The target was the BclA C-terminal domain-containing protein from Eubacteriales, possibly just one domain of it: MANGTQITLKPGYYLVSYHVSVYLRSAGFMQVTPSYNGAPHLELGIYSRTSEASTVGGSNTIVISVPSDTNFTLTYNSNAMSVEGAATVSVVKLQA

The starting antibody Fv, numbered sequentially along each chain, was: VH: QVQLLQGGAGLLKPSETLSLTCAVYGGSSYIVYWSWIRQPPGKGLEWIGEIDLYGYTLYNPSLESRISISVDTSKNQVFLRVRFVTAADTAVYFCSGKLQGEDSNSQIEIWGQGTMVTVSS VL: DIVMTQSPLSLPVTPGEPASISCRSSQSLSYRDGNDGPVWYLQKPGQAPHLLIYLGNKRASGVPGRFSGSGSGTDFTLKISRVEVEDVGVYYCMQILQLPRTFGQGTKLEIK

This is the structural model for those sequences.
Amino acid sequence: MANGTQITLKPGYYLVSYHVSVYLRSAGFMQVTPSYNGAPHLELGIYSRTSEASTVGGSNTIVISVPSDTNFTLTYNSNAMSVEGAATVSVVKLQA
Amino acid sequence: QVQLLQGGAGLLKPSETLSLTCAVYGGSSYIVYWSWIRQPPGKGLEWIGEIDLYGYTLYNPSLESRISISVDTSKNQVFLRVRFVTAADTAVYFCSGKLQGEDSNSQIEIWGQGTMVTVSS
Amino acid sequence: DIVMTQSPLSLPVTPGEPASISCRSSQSLSYRDGNDGPVWYLQKPGQAPHLLIYLGNKRASGVPGRFSGSGSGTDFTLKISRVEVEDVGVYYCMQILQLPRTFGQGTKLEIK
């Protein structure tokens, strides 16, 4: 699955929640990595693996500080063919 | 720019263990998973196996009993070992890596230069 | 194992002319919508392979627009709309649907 979710954020504090699922057609993994403030944040990613054809997925909710305009993106990587991908991203700006 | 640099012994006798390394240089990118591929002289490509950044491996079943792939994330290195080599293992061995991109539609795959391995009879 | 069969095995071309390389899989690579397919590599003389096409029809970063992939099911094609001298080398298709990953036997493209 080749796609990206991109949201432009102005300075501030945000609660961001994201969920991703995909059907892997064989043994393999899905890795989804959020990027913001100019860098990927691997520690906040979703990693899910299967030993046979199966649905994999996960979700995370984070609070981020945005000091200057940034794009929030999710990057998908896998070693297996994948279909039926779904992704949801919710963003709430928090009051300082 | 990110590059892969291969190392390891190139001349072996039958029954010895082949040990190869593949190291990442340059840039701030990281590799999502690594692969090993080999090519006997004058012949096509054969997939050996792969390893992800968490150490989970997938192997070619025809080689599985004799190979191991490992990764040292602190050194950005991946390793291939092939036990009990024979003349049939003579080949150029390549490592490759799939890079973490900003856009999932932008696929970047880099390959090492290859290491010629000869197993004498 | 899924067998990938390429044709032709040797493809002499004149620069500026189109080229077409076929790859057939022993099992279907397609899912429902048919947007899946093999990976295509080019191995230039003396070099490691490099990625041209993934998922059957998507160009890798930096690959010229004259390269395109198409096909579905078991039959796939790599096309070069206008061959240039730097396109010489051996082209491989590879499937990633099952383990082991398997390559076609290669198609050597050379200038007449």
């Amino acid at each position: 699955m080749a796609n990206g979710t991109q949201i432009t954020l102005k300075p501030g504090y945000y609660l961001v929640s994201y969920h991703v699922s995909v059907y892997l057609r064989s043994a393999g993994f899905m890795q989804v990595t959020p990027s913001y403030n100019g860098a990927p944040h691997l520690e906040l990613g979703i990693y899910s693996r299967t030993s046979e054809a199966s649905t994999v997925g996960g979700s995370n909710t984070i609070v981020i500080s945005v000091p200057s305009d940034t794009n929030f993106t999710l990057t998908y990587n896998s070693n297996a063919m994948s279909v039926e991908g779904a992704a949801t991203v919710s963003v709430v700006k928090l009051q300082a | 720019q990110v590059q892969l640099l291969q190392g390891g012994a190139g001349l072996l006798k039958p029954s010895e263990t082949l040990s190869l390394t593949c190291a990442v240089y340059g840039g701030s990118s990281y590799i999502v998973y690594w692969s090993w591929i080999r090519q006997p002289p004058g012949k096509g490509l054969e997939w050996i196996g792969e390893i992800d950044l968490y150490g989970y491996t997938l192997y070619n079943p025809s080689l599985e009993s004799r190979i191991s792939i490992s990764v040292d994330t602190s050194k950005n290195q991946v390793f291939l070992r092939v036990r009990f080599v024979t003349a049939a293992d003579t080949a150029v061995y390549f490592c490759s890596g799939k890079l973490q991109g900003e856009d999932s539609n932008s696929q970047i795959e880099i390959w090492g230069q290859g290491t010629m391995v000869t197993v004498s009879s | 194992d899924i067998v990938m069969t390429q044709s032709p095995l040797s493809l002499p071309v004149t620069p500026g002319e189109p080229a077409s390389i076929s790859c057939r899989s022993s099992q279907s690579l397609s899912y429902r919508d048919g947007n899946d397919g093999p990976v295509w590599y080019l191995q230039k003389p003396g070099q490691a392979p490099h990625l041209l096409i993934y998922l059957g029809n998507k160009r890798a970063s930096g690959v010229p627009g004259r390269f395109s992939g198409s096909g579905s099911g078991t039959d796939f094609t790599l096309k070069i709309s206008r061959v240039e001298v730097e396109d010489v080398g051996v082209y491989y298709c590879m499937q990633i649907l099952q383990l082991p990953r398997t390559f076609g036997q290669g198609t050597k493209l050379e200038i007449k």

All structures and binding changes here were predicted by computation, and none was confirmed by measurement.

The first variant put leucine in place of VH Asp52, asparagine in place of VH Glu102 and serine in place of VL Arg101. It was predicted to be strongly deleterious. VH Asp52, in CDR-H2, had hydrogen bonded to target Tyr47 and formed a salt bridge with target Arg49, while VL Arg101, in CDR-L3, bonded to the backbone of target Asn79. Leucine cannot make such bonds and serine has little reach, which may explain why no reliable binding mode emerged.

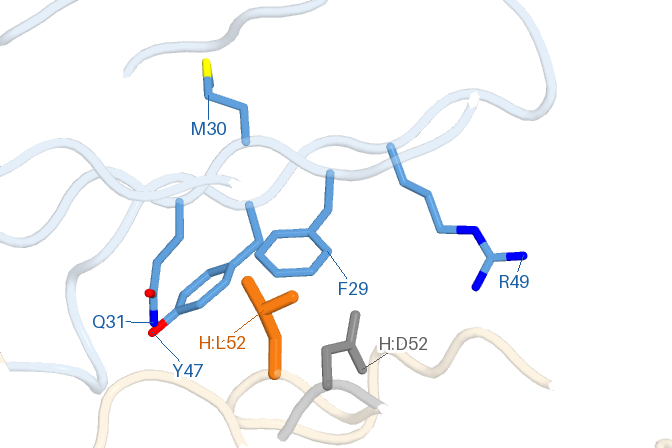
Leucine in place of VH Asp52 near target Phe29, Tyr47 and Arg49, with the old side chain gray, the new one orange and target residues blue. Dashes in these pictures mark polar contacts in a single prediction; the description keeps to bonds found in a majority of the models.

Valine in place of VH Leu58, together with arginine in place of VH Ser104, was predicted to be deleterious. The serine, in CDR-H3, had rested against target Asn3 and hydrogen bonded to the backbone of target Tyr76, whereas the much longer arginine found no stable partner. VH position 58 was marginal with either side chain.

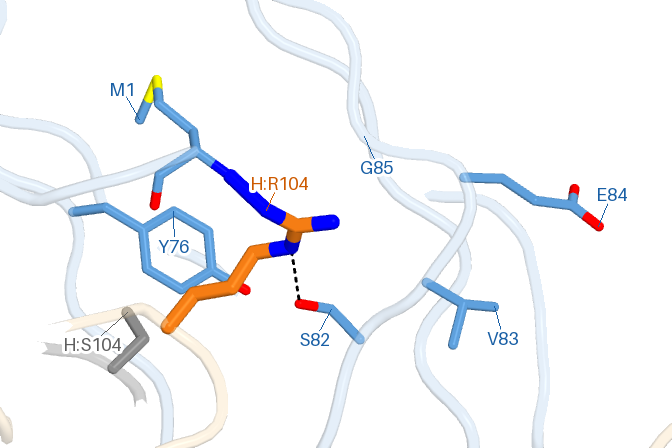
Arginine in place of VH Ser104 near target Tyr76 and Glu84, with the old binder laid onto the new pose.

Next came glycine in place of VH Asn105, threonine in place of VL Ser30 and valine in place of VL Ile96, with a deleterious predicted effect. The valine still packed against target Met81, and VH position 105 remained peripheral. The clearest loss was the backbone hydrogen bond from VL Ser30 to target Arg25, perhaps because a branched threonine altered the local shape of CDR-L1.

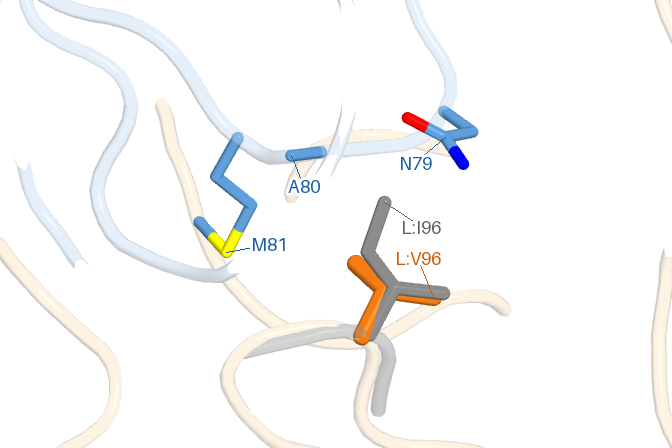
Valine in place of VL Ile96 beside target Asn79, Ala80 and Met81.

Lysine in place of VH Leu53, serine in place of VH Asp103 and tyrosine in place of VL Arg32 were together predicted to be strongly deleterious. The complex could not be modelled reliably. Both VH residues had only grazed the target, but VL Arg32 had formed a salt bridge with target Glu84, which an uncharged tyrosine could not reproduce.

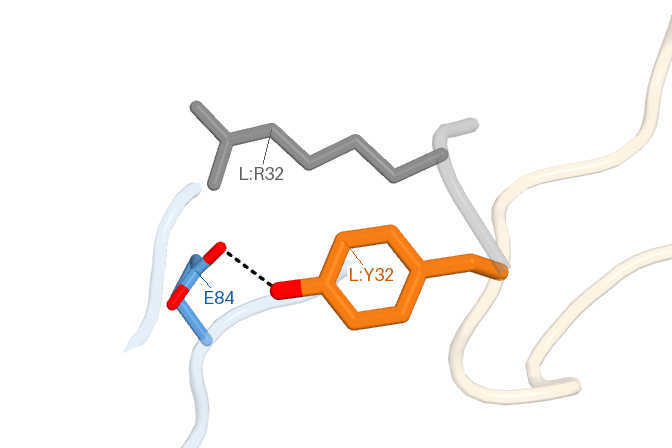
Tyrosine in place of VL Arg32 near target Glu84.

A variant with proline in place of VH Asp52, phenylalanine in place of VH Tyr54 and alanine in place of VH Ser104 was predicted to be highly deleterious. It had no dependable placement on the target. Each mutation removed a polar group, including the carboxylate that had engaged target Tyr47 and Arg49, and proline may also have strained the CDR-H2 backbone.

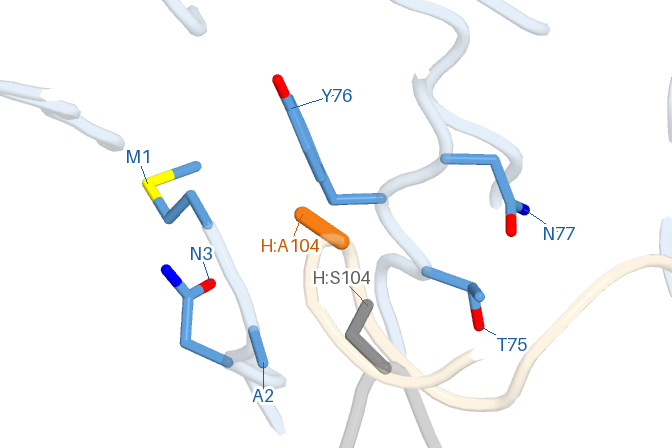
Alanine in place of VH Ser104 near target Asn3 and Tyr76, with the variant laid onto the earlier design's pose.

In VL, proline in place of Arg32, tyrosine in place of Ile96 and tyrosine in place of Arg101 gave a strongly deleterious prediction. The original residues had contacted target Glu84, Met81 and the Asn79 backbone, respectively. With no trustworthy complex to inspect, the lost charges and the crowding of two new rings in CDR-L3 were both plausible causes.

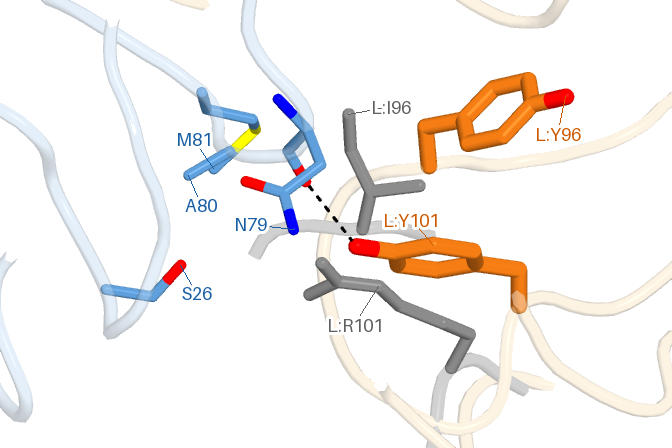
Tyrosines in place of VL Ile96 and VL Arg101 near target Ser26, Asn79 and Met81.

Arginine in place of VH Gly101, paired with lysine in place of VL Arg32, was predicted to be beneficial. The glycine had hardly reached target Thr75, but the arginine packed against it and hydrogen bonded to the backbone of target Tyr76. The lysine kept the positive charge and the salt bridge to target Glu84. The new CDR-H3 contacts offered a likely explanation, although neither mutation was tried alone. This variant became the working design.

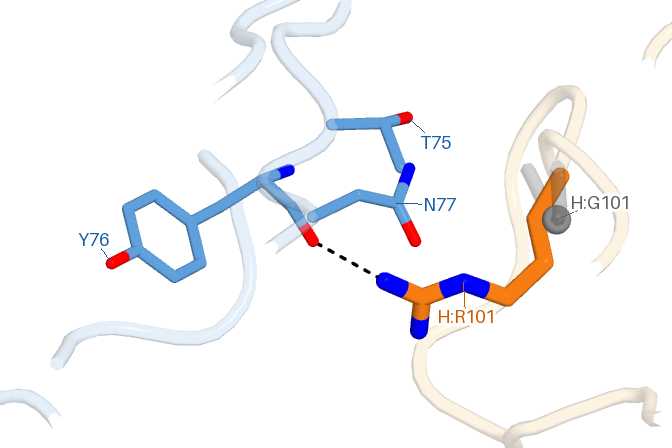
Arginine in place of VH Gly101 beside target Thr75, Tyr76 and Asn77.

On that background, phenylalanine in place of VH Tyr54, glutamine in place of VH Glu102 and isoleucine in place of VL Asp36 were predicted to be deleterious. The phenylalanine still lay against target Tyr47. In the working design, VH Glu102 had hydrogen bonded to target Ser35, Ala39 and Thr75, whereas glutamine merely packed on target Pro40, and VH Arg101 lost its contacts too. The isoleucine gained packing on target Val83 but gave up the salt bridge to target Arg25, so the variant appeared to have traded too many polar interactions for a little hydrophobic contact.

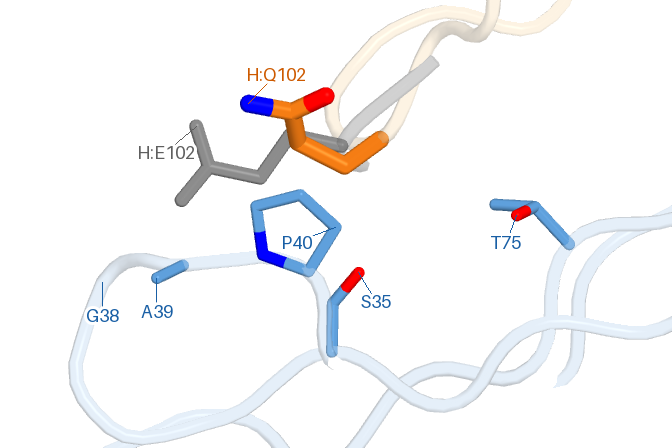
Glutamine in place of VH Glu102 near target Ser35, Ala39, Pro40 and Thr75.

The combination of methionine in place of VH Tyr54, asparagine in place of VH Tyr56 and glycine in place of VL Tyr31 was predicted to be strongly deleterious. VL Tyr31 had spread across target Arg25, Val83 and Glu84 and hydrogen bonded to the glutamate, and glycine left almost none of this. The two new VH residues still touched the target, but the antibody shifted and VH Asp52 lost its hold on target Tyr47. Removing three rings probably took away surface that had helped seat both domains.

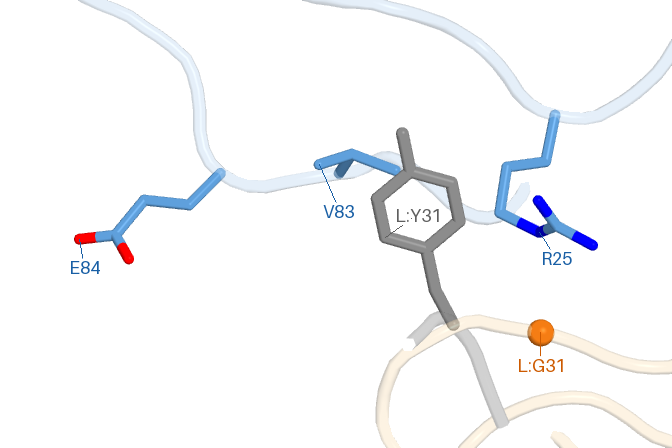
Glycine in place of VL Tyr31 near target Arg25, Val83 and Glu84.

With phenylalanine in place of VH Tyr54, glycine in place of VL Asp36 and threonine in place of VL Ile96, the predicted effect was deleterious. Packing on target Tyr47 survived, and most of the losses lay in VL. Glycine abandoned target Arg25 and Met81, the smaller and more polar threonine only brushed Met81, and VL Lys32 lost its salt bridge to target Glu84. This suggested that the patch needed both charge pairing and nonpolar cover.

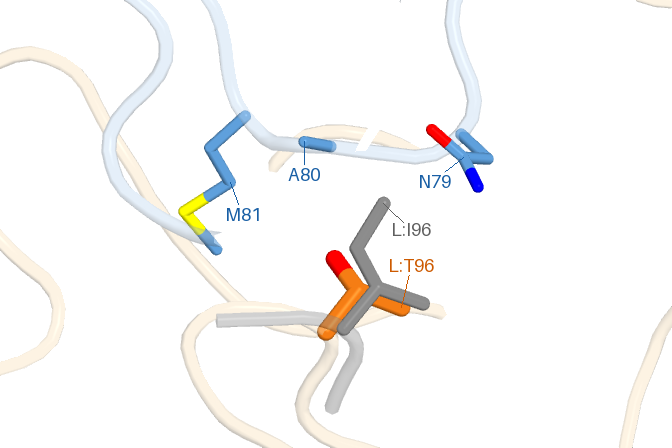
Threonine in place of VL Ile96 beside target Asn79, Ala80 and Met81.

Tryptophan in place of VL Tyr31 and phenylalanine in place of VL Leu97 were jointly predicted to be highly deleterious. The tryptophan reached target Tyr23 but, lacking tyrosine's hydroxyl, no longer bonded to target Glu84. The phenylalanine kept the leucine's contact with target Arg25 while losing its packing on Met81 and its backbone bond to Ser26. VH Arg101 also let go of the target, as though the larger rings had disturbed the fit across the interface.

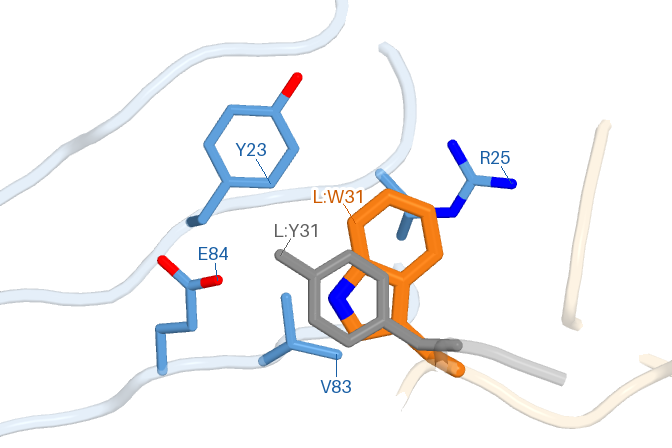
Tryptophan in place of VL Tyr31 among target Tyr23, Arg25, Val83 and Glu84.

Another variant carried, all in VH, tyrosine in place of Val32, histidine in place of Glu50 and threonine in place of Leu99. The prediction was strongly deleterious, and no convincing complex formed. VH Val32 had nestled against target Phe29 and Asn77, where a tyrosine may not have fitted, and histidine may have been unable to copy the hydrogen bond from VH Glu50 to target Asn79. The leucine had made little contact.

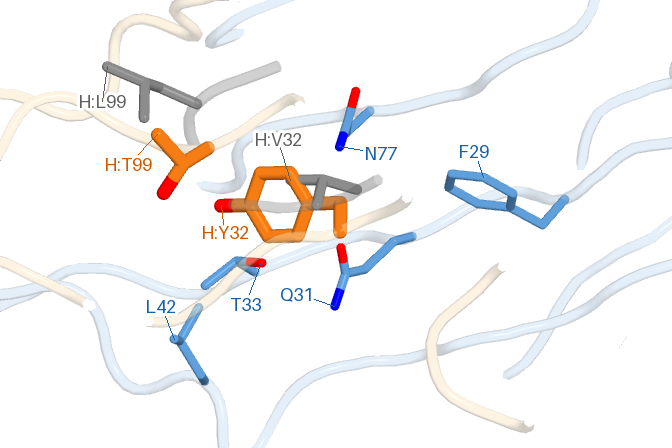
Tyrosine in place of VH Val32 and threonine in place of VH Leu99 near target Phe29 and Asn77.

Tryptophan in place of VH Tyr54, glycine in place of VH Ser104 and tyrosine in place of VL Arg101 were predicted to be markedly deleterious. The antibody found no well-defined position. The serine was by then peripheral, leaving extra bulk beside target Tyr47 and the lost bond to the target Asn79 backbone as likelier causes. Every replacement of VL Arg101 had ended this way, though always alongside other mutations.

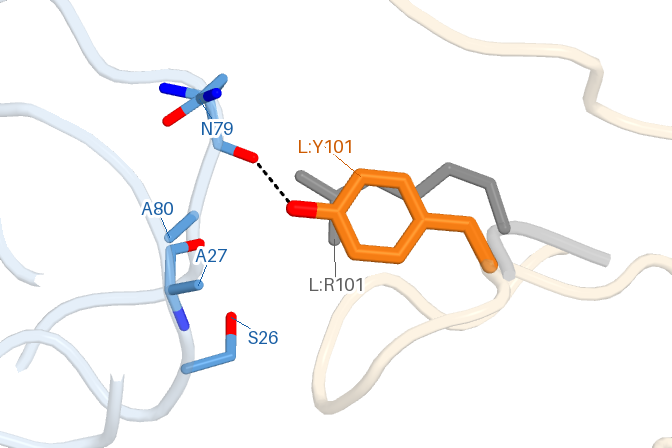
Tyrosine in place of VL Arg101 near target Ser26, Ala27, Asn79 and Ala80.

Tyrosine in place of VH Leu58, glycine in place of VH Asp103 and arginine in place of VH Gln107 were predicted to be beneficial. Where the leucine had only skimmed the surface, the tyrosine packed on target Gly28, whose lack of a side chain leaves room for a ring. VH Tyr56 gained a hydrogen bond to target Arg49 as VH Asp52 lost its salt bridge there. The glycine gave up a bond to target Thr73 and the arginine made no lasting contact, so the contacts only partly explained the gain. All three mutations entered the working design.

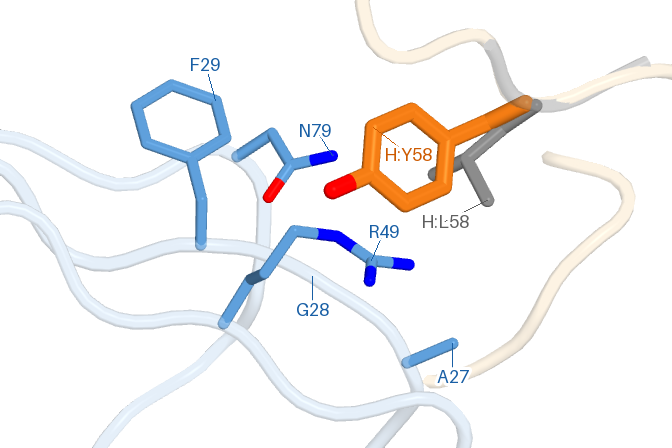
Tyrosine in place of VH Leu58 near target Gly28, Phe29 and Arg49.

Leucine in place of VH Tyr58, threonine in place of VL Leu29 and phenylalanine in place of VL Leu97 produced a strongly deleterious prediction. The reversion in VH removed the packing on target Gly28, and VH Tyr56 lost its bond to target Arg49. The threonine preserved the backbone bond to target Arg25. The phenylalanine this time kept target Met81 but lost Arg25 and Ser26, again doing only part of the leucine's job, and the salt bridge to target Glu84 disappeared.

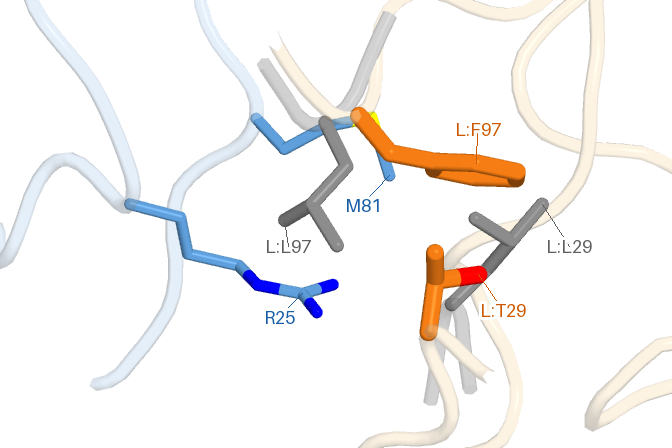
Phenylalanine in place of VL Leu97 and threonine in place of VL Leu29 near target Arg25 and Met81.

When tryptophan in place of VL Tyr31 was combined with lysine in place of VL Leu97, the variant was predicted to be deleterious. The tryptophan again exchanged target Glu84 for Tyr23. The lysine retained the backbone bond to target Ser26 but packed on neither Arg25 nor Met81, consistent with a positive charge being ill suited to a spot between an arginine and a methionine.

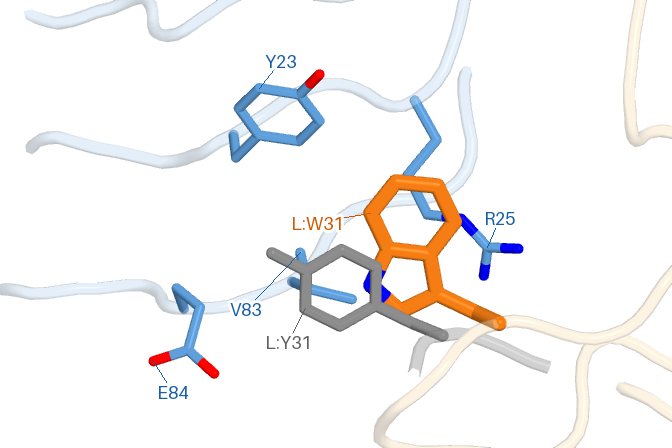
Tryptophan in place of VL Tyr31 beside target Tyr23, Arg25, Val83 and Glu84.

Asparagine in place of VH Leu53, lysine in place of VH Tyr54 and tyrosine in place of VH Glu102 were predicted to be beneficial. The asparagine turned a glancing contact with target Gln31 into a hydrogen bond, as suits two amides. The lysine still packed on target Tyr47, so a ring was apparently not required there. The tyrosine covered target Gly38 and Ala39 as the glutamate had, added Ser35, and bonded to the backbone of Gly38 instead of Ala39. The mutations' shares could not be separated, and all three joined the working design.

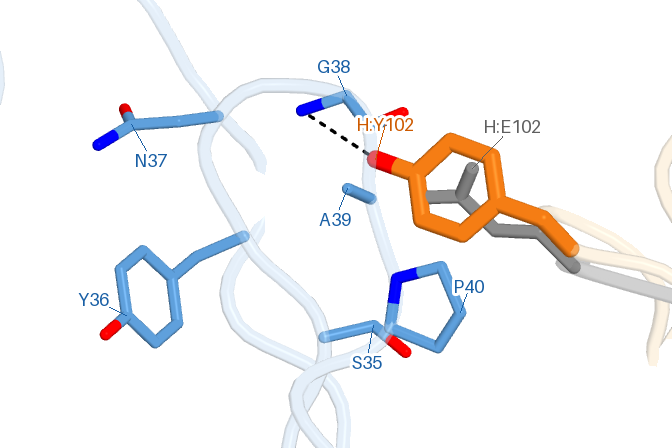
Tyrosine in place of VH Glu102 beside target Ser35, Gly38 and Ala39.

Glutamate in place of VH Asp52, isoleucine in place of VL Leu29 and phenylalanine in place of VL Gly37 were predicted to be deleterious. The glutamate kept the contacts with target Phe29 and Tyr47, and the isoleucine kept the backbone bond to target Arg25. The phenylalanine packed on target Met81 while VL Leu97 lost that contact, so the ring may simply have displaced an existing partner. Otherwise the contacts did little to explain the result.

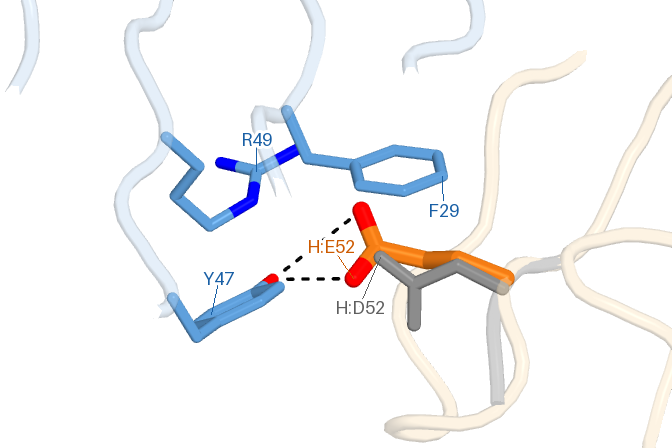
Glutamate in place of VH Asp52 near target Phe29, Tyr47 and Arg49.

The best design overall was therefore the working design carrying Asn53, Lys54, Tyr58, Arg101, Tyr102, Gly103 and Arg107 in VH and Lys32 in VL. It had a confidently modelled interface and was predicted to bind far better than the starting antibody: VH: QVQLLQGGAGLLKPSETLSLTCAVYGGSSYIVYWSWIRQPPGKGLEWIGEIDNKGYTYYNPSLESRISISVDTSKNQVFLRVRFVTAADTAVYFCSGKLQRYGSNSRIEIWGQGTMVTVSS VL: DIVMTQSPLSLPVTPGEPASISCRSSQSLSYKDGNDGPVWYLQKPGQAPHLLIYLGNKRASGVPGRFSGSGSGTDFTLKISRVEVEDVGVYYCMQILQLPRTFGQGTKLEIK

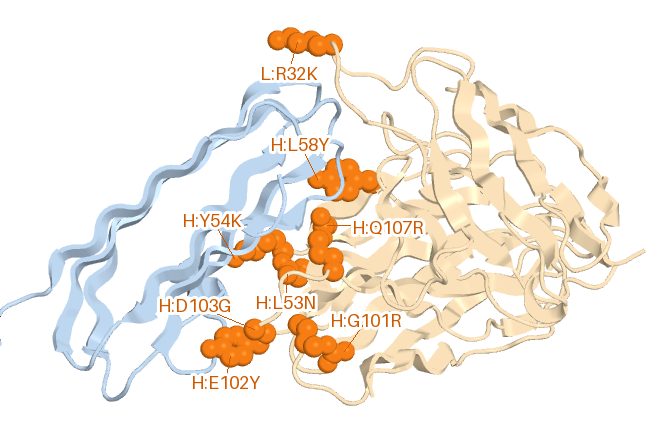
The whole final complex, with the target pale blue, the binder pale orange and the side chains that differ from the start as orange spheres.

The predictions favored a binder holding two neighboring patches, with the caution that mutations were always tried in groups. On the VH side, target Phe29, Tyr47 and Arg49 were served by compact Val32, acidic Asp52 and the rings of Tyr33, Tyr56 and Tyr58. Polar VH Glu50, Asn53 and Gln100 bonded to target Asn79, Gln31 and Asn77, and VH Tyr102 covered the loop at target Gly38. VH Arg101 arrived with a predicted gain, but its contacts did not persist in the final model.

On the VL side, the predictions favored a positive charge at position 32 and a tyrosine at 31 for target Glu84, an aspartate at 36 for target Arg25, aliphatic Ile96 and Leu97 for target Met81, and Arg101 for the target Asn79 backbone. They argued against removing these charges, stripping the polar group from VH Asp52, shrinking the VL side chains around target Met81, or forcing larger rings into VH position 32 and VL positions 31, 96 and 97. The favored variants added contacts mainly where the VH loops had only skimmed the target, while leaving the VL interactions intact.